# Editing a minibinder against a bacterial GIY-YIG domain-containing protein

The target is a bacterial GIY-YIG domain-containing protein.

Target sequence: MNDKGYFVYILLCADGTFYTGTSNDVDKRVKTHNSGKGAKYTKTRRPVKLLYTEKLTDKSAALKREIEIKKLSRMKKEKLLDMNGINWR

Starting binder: MEELRRFRREARRMAERTGASLAMRREFEGRTYRAVVVVRDGRPVEVRVFVDVDGRRVEVELN

Predicted complex (target, then binder):
């Protein structure tokens, strides 16, 4: 049930900004963010909404992908979401 | 094809649990697949799966 794998995810915060993270259980992690126990950045920008996730083969791949996504400009993150049919606006 | 159906179910379940539309990306056998789930009124109403072919996104028909 909770052996779900290695994920990277993008959240839409209440102020319109994006947050990128990794987790082995994304739905639980989103609930943790929304409870105020997630990250300092998201605590003051609740509610957050899951927009996008990728499943990777191992933890190293997920961390590498997280770094890649975090380096993307806002415009490139928007393009990534648009290419995947996500209505983030 | 069973792996892709499982992937589709996984994406739907995650959208159902979070109550939000989302996409998932995963690699199978050297190909990149994407599942897009649309949520309306807190429930998944559409789940589509795509594969990347030569830089193009092509919808995969699953039963």
């Amino acid at each position: 049930m909770n052996d779900k794998g290695y994920f990277v995810y993008i959240l839409l915060c209440a102020d319109g900004t994006f947050y990128t993270g990794t987790s082995n259980d994304v739905d639980k992690r989103v609930k943790t963010h929304n409870s105020g126990k997630g990250a300092k950045y998201t605590k003051t920008r609740r509610p957050v909404k899951l927009l996008y996730t990728e499943k990777l083969t191992d933890k190293s791949a997920a961390l590498k992908r997280e770094i890649e996504i975090k380096k993307l400009s806002r415009m490139k993150k928007e393009k990534l979401l648009d290419m995947n049919g996500i209505n983030w606006r | 094809m069973e792996e892709l159906r499982r992937f589709r179910r996984e994406a739907r379940r995650m959208a159902e649990r979070t109550g939000a539309s989302l996409a998932m990306r995963r690699e199978f056998e050297g190909r990149t697949y994407r599942a897009v789930v649309v949520v309306r009124d807190g429930r998944p109403v559409e789940v589509r799966v795509f594969v990347d072919v030569d830089g193009r996104r092509v919808e995969v028909e699953l039963n």

None of these binders has been made or assayed; all structures and binding effects are computed predictions.

## Step 1: positions 20 and 22

Changing alanine 20 to serine and leucine 22 to methionine is predicted to stabilize the complex. In a binder loop, Ser20 still rests against target Lys49 and adds a hydrogen bond to the Leu50 backbone. On the binder's first strand, flexible Met22 reaches target Leu51 as well as Leu50. Either could explain the gain. Both are kept in the reference, the best design so far, from which each step starts.

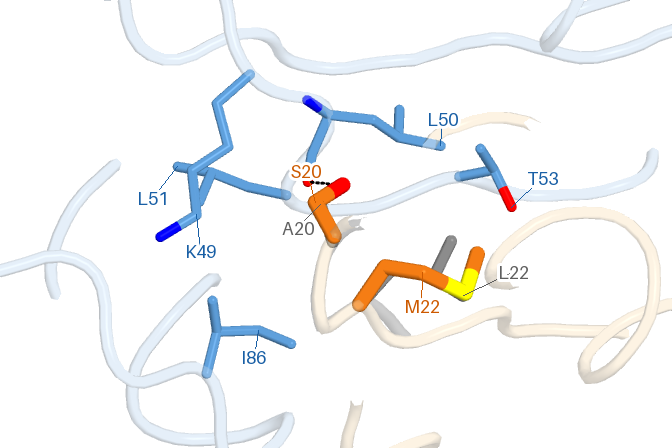
Leucine 22 to methionine and alanine 20 to serine, with old side chains gray, new ones orange, and target residues including Lys49, Leu50 and Leu51 blue. Each close-up shows one of several predicted models, with close polar atoms joined by dashes; the text counts only contacts that most of the models share.

## Step 2: position 34

With arginine 34 to lysine, on the second strand, predicted affinity is lower. Both side chains touch and hydrogen-bond to target Asn84, so local contacts don't explain the drop, although binder Ser20 loses its hydrogen bond. Arg34 stays.

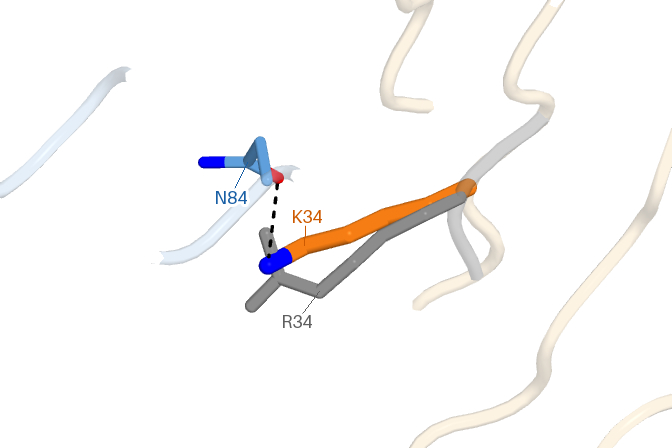
Arginine 34 to lysine beside target Asn84.

## Step 3: positions 17 and 24

The variant with arginine 17 to tyrosine and methionine 24 to glutamine is expected to be a weaker binder. On the first helix, Tyr17 touches target Asp27 and Lys31 but cannot reproduce arginine's salt bridge to Asp27. On the first strand, polar Gln24 settles against target Thr53, which methionine only grazes. The lost charge pair is a plausible cause, but the edits aren't separated. Neither is kept.

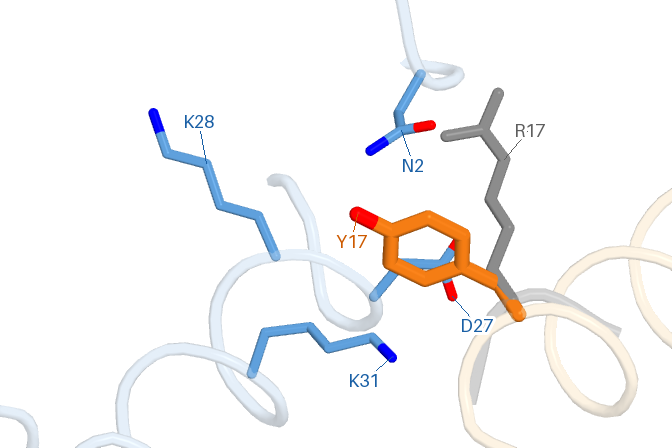
Arginine 17 to tyrosine near target Asp27 and Lys31.

## Step 4: positions 23 and 25

Together, alanine 23 to arginine and arginine 25 to glutamate are predicted to be very harmful, leaving no reliably modelled complex. In the reference, these residues pair backbone to backbone with target Leu51, Thr53 and Lys55. Arginine may be too large for Ala23's place against target Ile86, while glutamate would turn Arg25's salt bridge with target Glu54 into a repulsion. The reference stands.

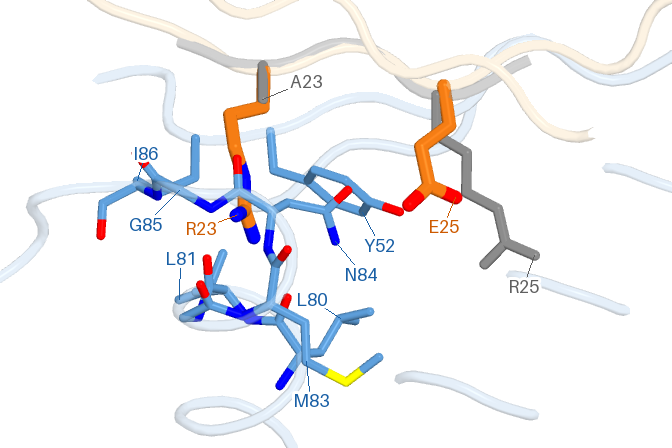
Alanine 23 to arginine and arginine 25 to glutamate, laid onto the reference pose near target Tyr52, Asn84 and Ile86.

## Step 5: position 23

Alanine 23 to tyrosine is predicted to destabilize the complex severely. This edit alone leaves the binder without a convincing placement. Backbone pairing holds Ala23 close to the target, its methyl against Ile86, so a ring probably cannot fit without prying the strands apart. Ala23 remains.

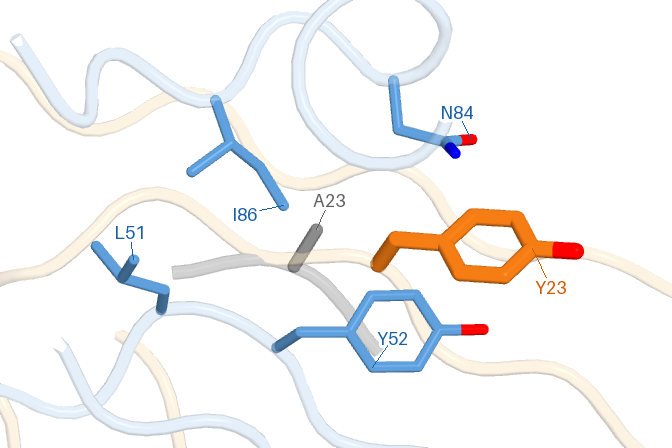
Alanine 23 to tyrosine among target Leu51, Tyr52, Asn84 and Ile86.

## Step 6: positions 20 and 36

Predicted affinity is far lower with serine 20 to methionine and valine 36 to arginine, and no dependable binding mode emerges. Methionine replaces a small loop residue hydrogen-bonded to target Leu50, while arginine adds bulk and charge where second-strand Val36 skims target Asn84 and Gly85. Crowding at either site is plausible. Both edits are dropped.

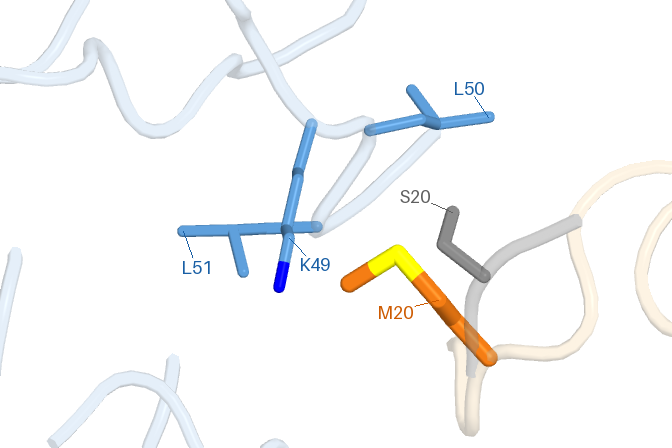
Serine 20 to methionine beside target Lys49, Leu50 and Leu51.

## Step 7: position 28

Phenylalanine 28 to histidine, on the first strand, is predicted to be helpful. Neither residue makes lasting contact with the target. Elsewhere, binder Ser20 trades its hydrogen bond for packing against target Leu50, and binder Glu10 and Arg34 lose some packing. These shifts offer no clear explanation, but His28 joins the reference.

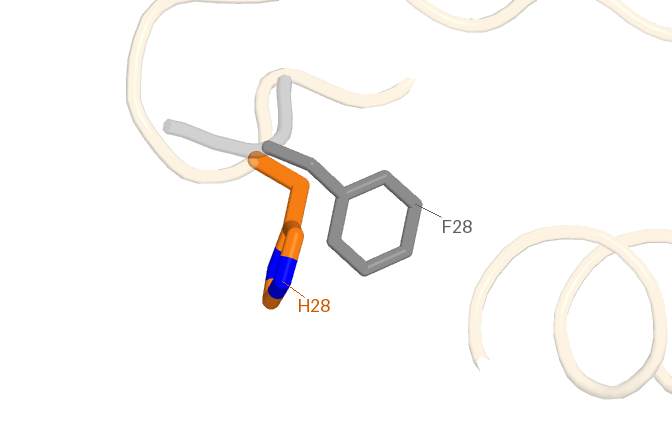
Phenylalanine 28 to histidine, with no target residue close enough to draw.

## Step 8: positions 18 and 57

Combining threonine 18 to phenylalanine with arginine 57 to methionine is predicted to be very harmful, and the binder's placement becomes uncertain. Helical Thr18 fits against target Asp27 and Leu50, where a ring may be too big. Fourth-strand Arg57 hydrogen-bonds to the backbone of target Met83, and a methionine side chain has no equivalent donor. Neither edit is retained.

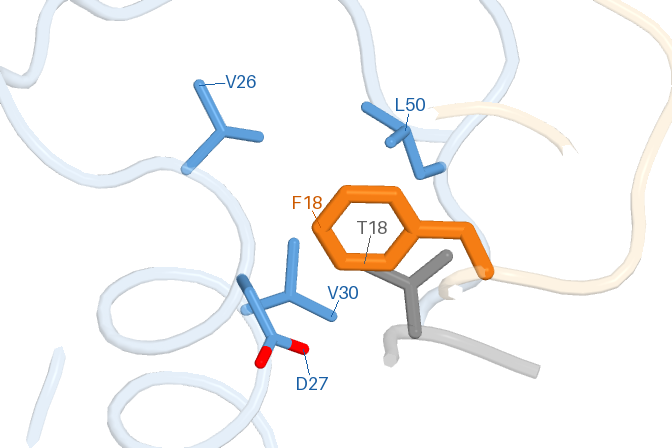
Threonine 18 to phenylalanine near target Val26, Asp27, Val30 and Leu50.

## Step 9: positions 10 and 17

With glutamate 10 to aspartate and arginine 17 to glutamine, the design is expected to be a much weaker binder. The shorter Asp10 no longer holds target Lys55, and Gln17 touches target Asp27 without a charge to offer it. The helix thus loses both salt bridges, the likely reason for the decline. The reference is unchanged.

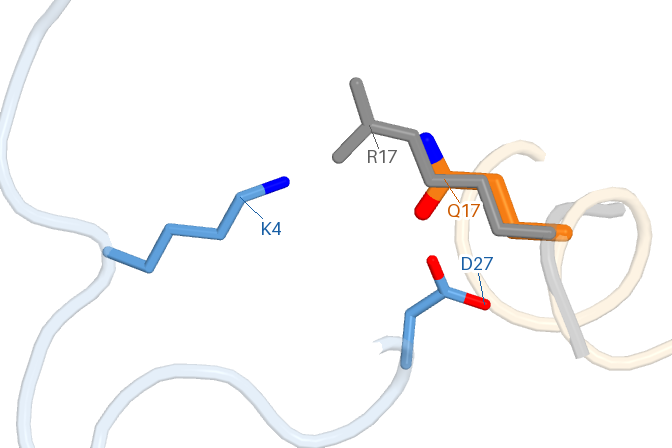
Arginine 17 to glutamine near target Lys4 and Asp27.

## Step 10: positions 26 and 61

Predicted affinity is higher after arginine 26 to methionine and glutamate 61 to proline. First-strand Arg26 lies against target Lys55, positive beside positive, whereas neutral Met26 only brushes it. Binder Glu10 and Met24 also gain packing against target Phe7. Relief of repulsion is a reasonable reading, though loop position 61, with no persistent target contact before or after, could contribute indirectly. Both edits are carried forward.

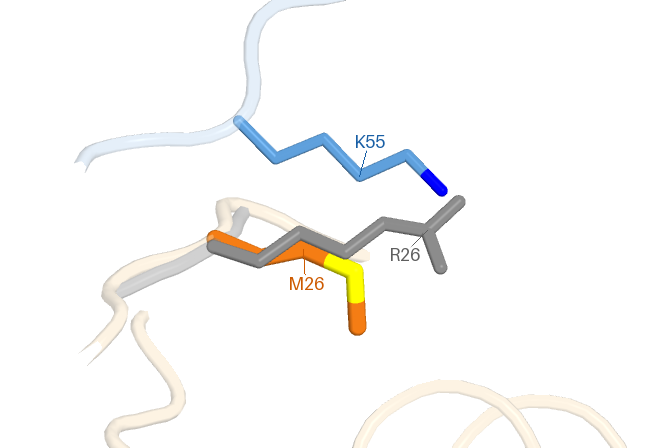
Arginine 26 to methionine beside target Lys55.

## Step 11: position 57

Arginine 57 to tryptophan is predicted to destabilize the complex greatly. Trp57 keeps a hydrogen bond to the backbone of target Met83, but binder Arg34 loses its bond to neighbouring target Asn84. The rigid indole may disturb this polar corner, although that hardly explains so large an effect. Arg57 stays.

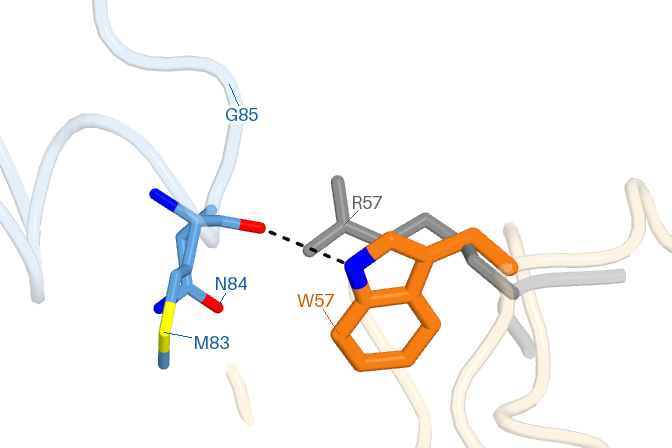
Arginine 57 to tryptophan beside target Met83, Asn84 and Gly85.

## Step 12: positions 10 and 57

Glutamate 10 to aspartate with arginine 57 to alanine gives far lower predicted affinity. Asp10 gives up the salt bridge to target Lys55 and the contact with Phe7, while Ala57 cannot reach target Met83. Aspartate again looks too short, as in step 9, but both times it comes with another edit. The pair is discarded.

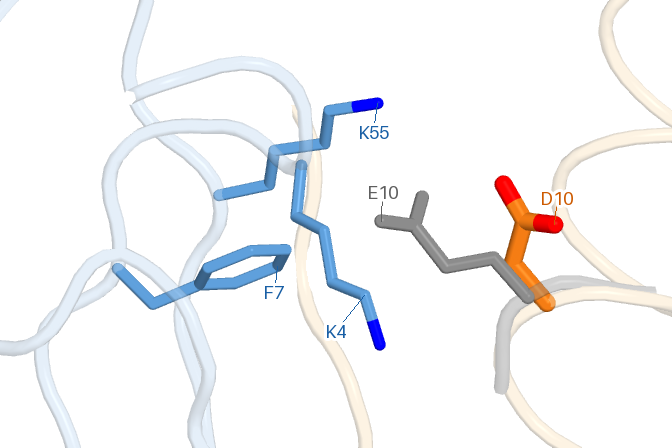
Glutamate 10 to aspartate near target Lys4, Phe7 and Lys55.

## Step 13: positions 17 and 22

Arginine 17 to glutamate plus methionine 22 to lysine is predicted to be very harmful, with no trustworthy bound structure. Judging from the reference, Glu17 would face the like charge of target Asp27, and Lys22 would bring a charge against hydrophobic target Leu50 and Leu51. Either could be costly, and neither is kept.

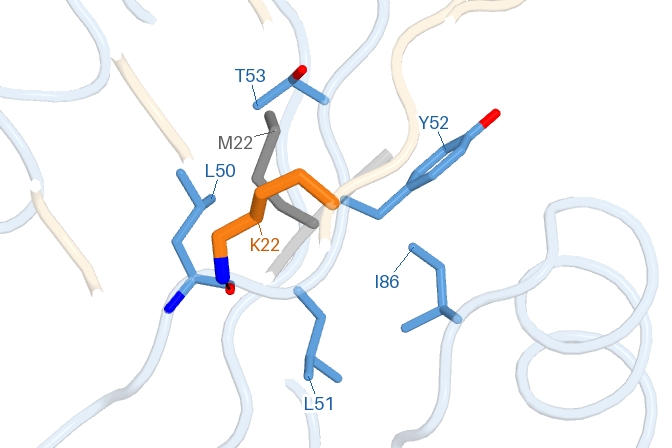
Methionine 22 to lysine near target Leu50, Leu51 and Tyr52.

## Step 14: positions 20 and 26

The design carrying serine 20 to alanine and methionine 26 to tyrosine is expected to be a much weaker binder. Ala20 keeps its contact with target Lys49 but loses Leu50, while Tyr26 leans on target Lys55. These modest changes don't account for the size of the drop. Ser20 and Met26 remain.

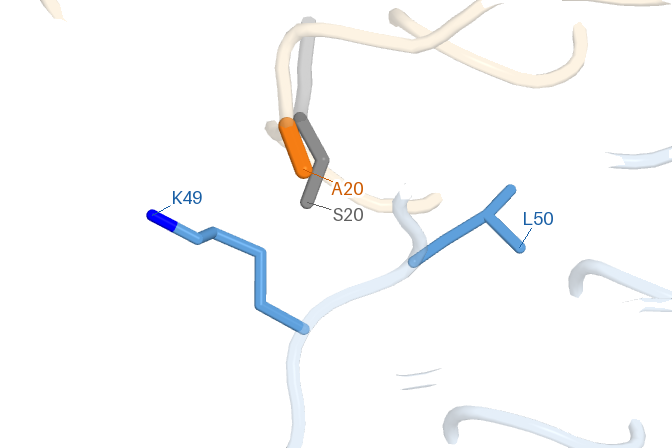
Serine 20 to alanine beside target Lys49 and Leu50.

## Step 15: positions 22 and 23

Methionine 22 to lysine and alanine 23 to tyrosine are predicted to destabilize the complex severely, and the binder finds no clear seat. Tyr23, probably crowding target Ile86, does this alone in step 5, so we learn little about lysine beside the target's leucines. The reference holds.

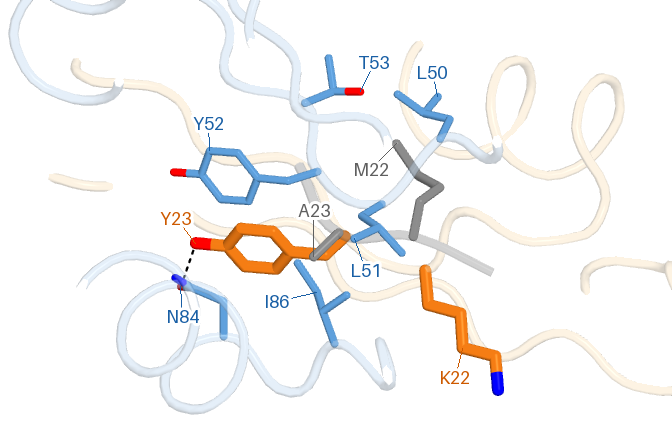
Alanine 23 to tyrosine and methionine 22 to lysine near target Leu50, Leu51, Asn84 and Ile86.

## Step 16: position 53

Valine 53 to leucine, on the binder's third strand, is predicted to be harmless but brings no real gain. Neither side chain consistently touches the target, which fits an extra methylene making little difference. The reference keeps valine.

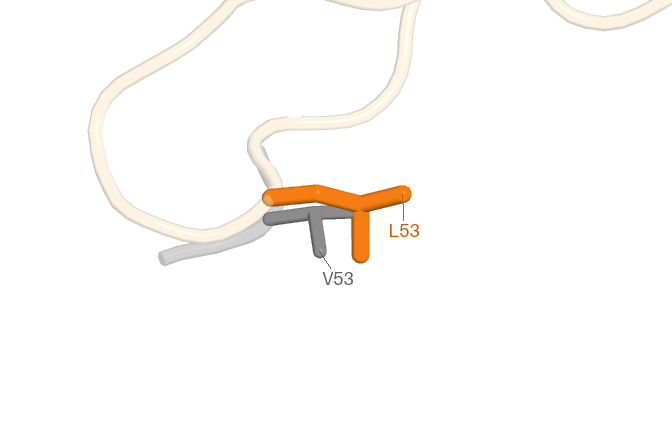
Binder valine 53 to leucine, with no target residue near enough to show.

## Step 17: positions 14 and 24

Predicted affinity is far lower with methionine 14 to asparagine and methionine 24 to tryptophan, and the bound arrangement is unresolved. Helical Met14 covers target Phe7, Val26, Leu50 and Thr53, sharing Phe7 and Thr53 with binder Met24. Asparagine may be too polar for this largely hydrophobic patch, or tryptophan too bulky. Both edits are set aside.

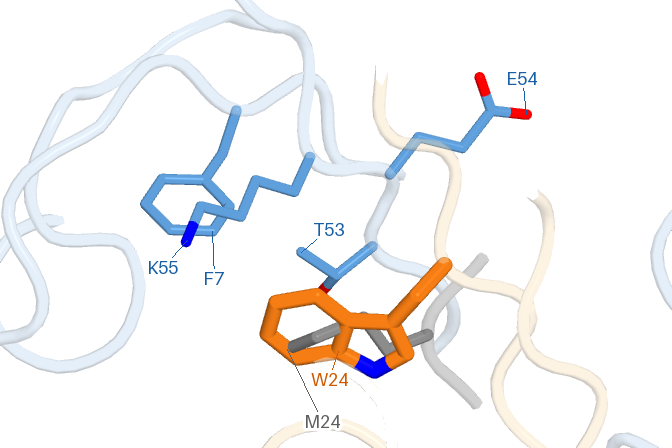
Methionine 24 to tryptophan near target Phe7, Thr53 and Lys55.

## Step 18: positions 14 and 21

With methionine 14 to isoleucine and serine 21 to threonine, the design is expected to be a stronger binder. Ile14 stays hydrophobic but touches the patch more lightly. Loop residue Thr21 grazes target Ile86 in addition to Leu50 and Leu51. Binder Ala23 and Met24 gain contacts with target Asn84 and Lys55, respectively, while binder Ser20 leaves target Lys49. The strand may be seating better, though neither edit can be credited alone. Both are kept.

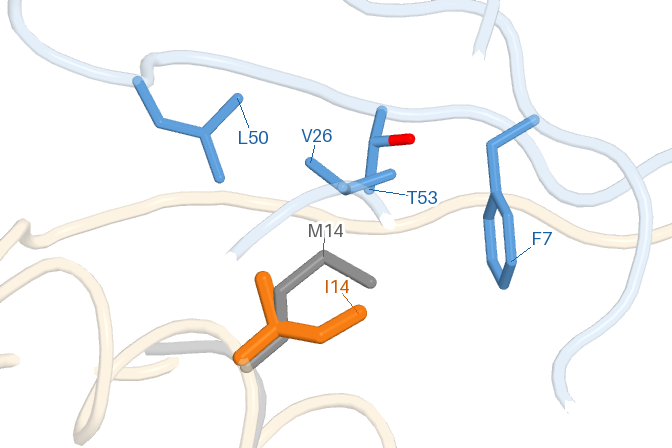
Methionine 14 to isoleucine near target Phe7, Val26, Leu50 and Thr53.

## What this target wants from a binder

The best design combines the edits of steps 1, 7, 10 and 18. Its interface is confidently modelled, and its predicted affinity is far higher than the starting binder's.

Final binder: MEELRRFRREARRIAERTGSTMAMRMEHEGRTYRAVVVVRDGRPVEVRVFVDVDGRRVEVPLN

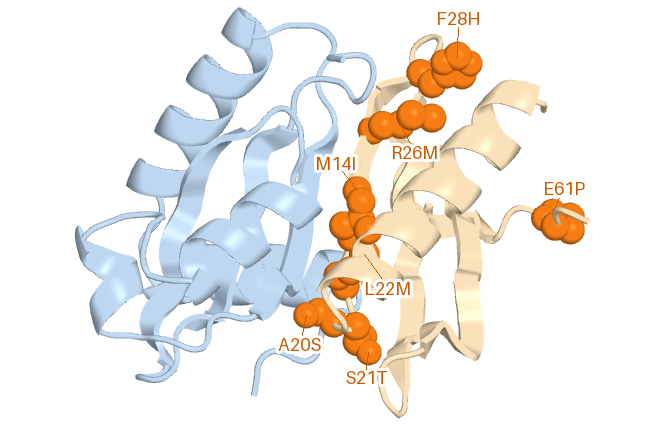
The final complex, with the target pale blue, the binder pale orange and side chains that differ from the start as orange spheres.

The predictions favor a binder strand that pairs with target Leu51, Thr53 and Lys55 through the backbones of positions 23 and 25. They favor a small alanine at 23, with Arg25 matching target Glu54. Hydrophobic binder residues Ile14, Met22 and Met24 suit the surface around target Phe7, Leu50 and Leu51, alongside small polar residues at 18, 20 and 21.

Around this core, the favored designs keep long, complementary charges: binder Glu10 for target Lys55 and binder Arg17 for target Asp27. Neutral Met26 avoids a like charge beside Lys55, and binder Arg34 and Arg57 hydrogen-bond to target Asn84 and the Met83 backbone.

The clearest things to avoid, each predicted to be harmful alone, are tyrosine at 23, tryptophan at 57 and, less severely, lysine at 34. With less certainty, paired edits argue against breaking the salt bridges, placing a charge at 22, making 14 polar, or adding bulk at 18, 20, 24 or 36.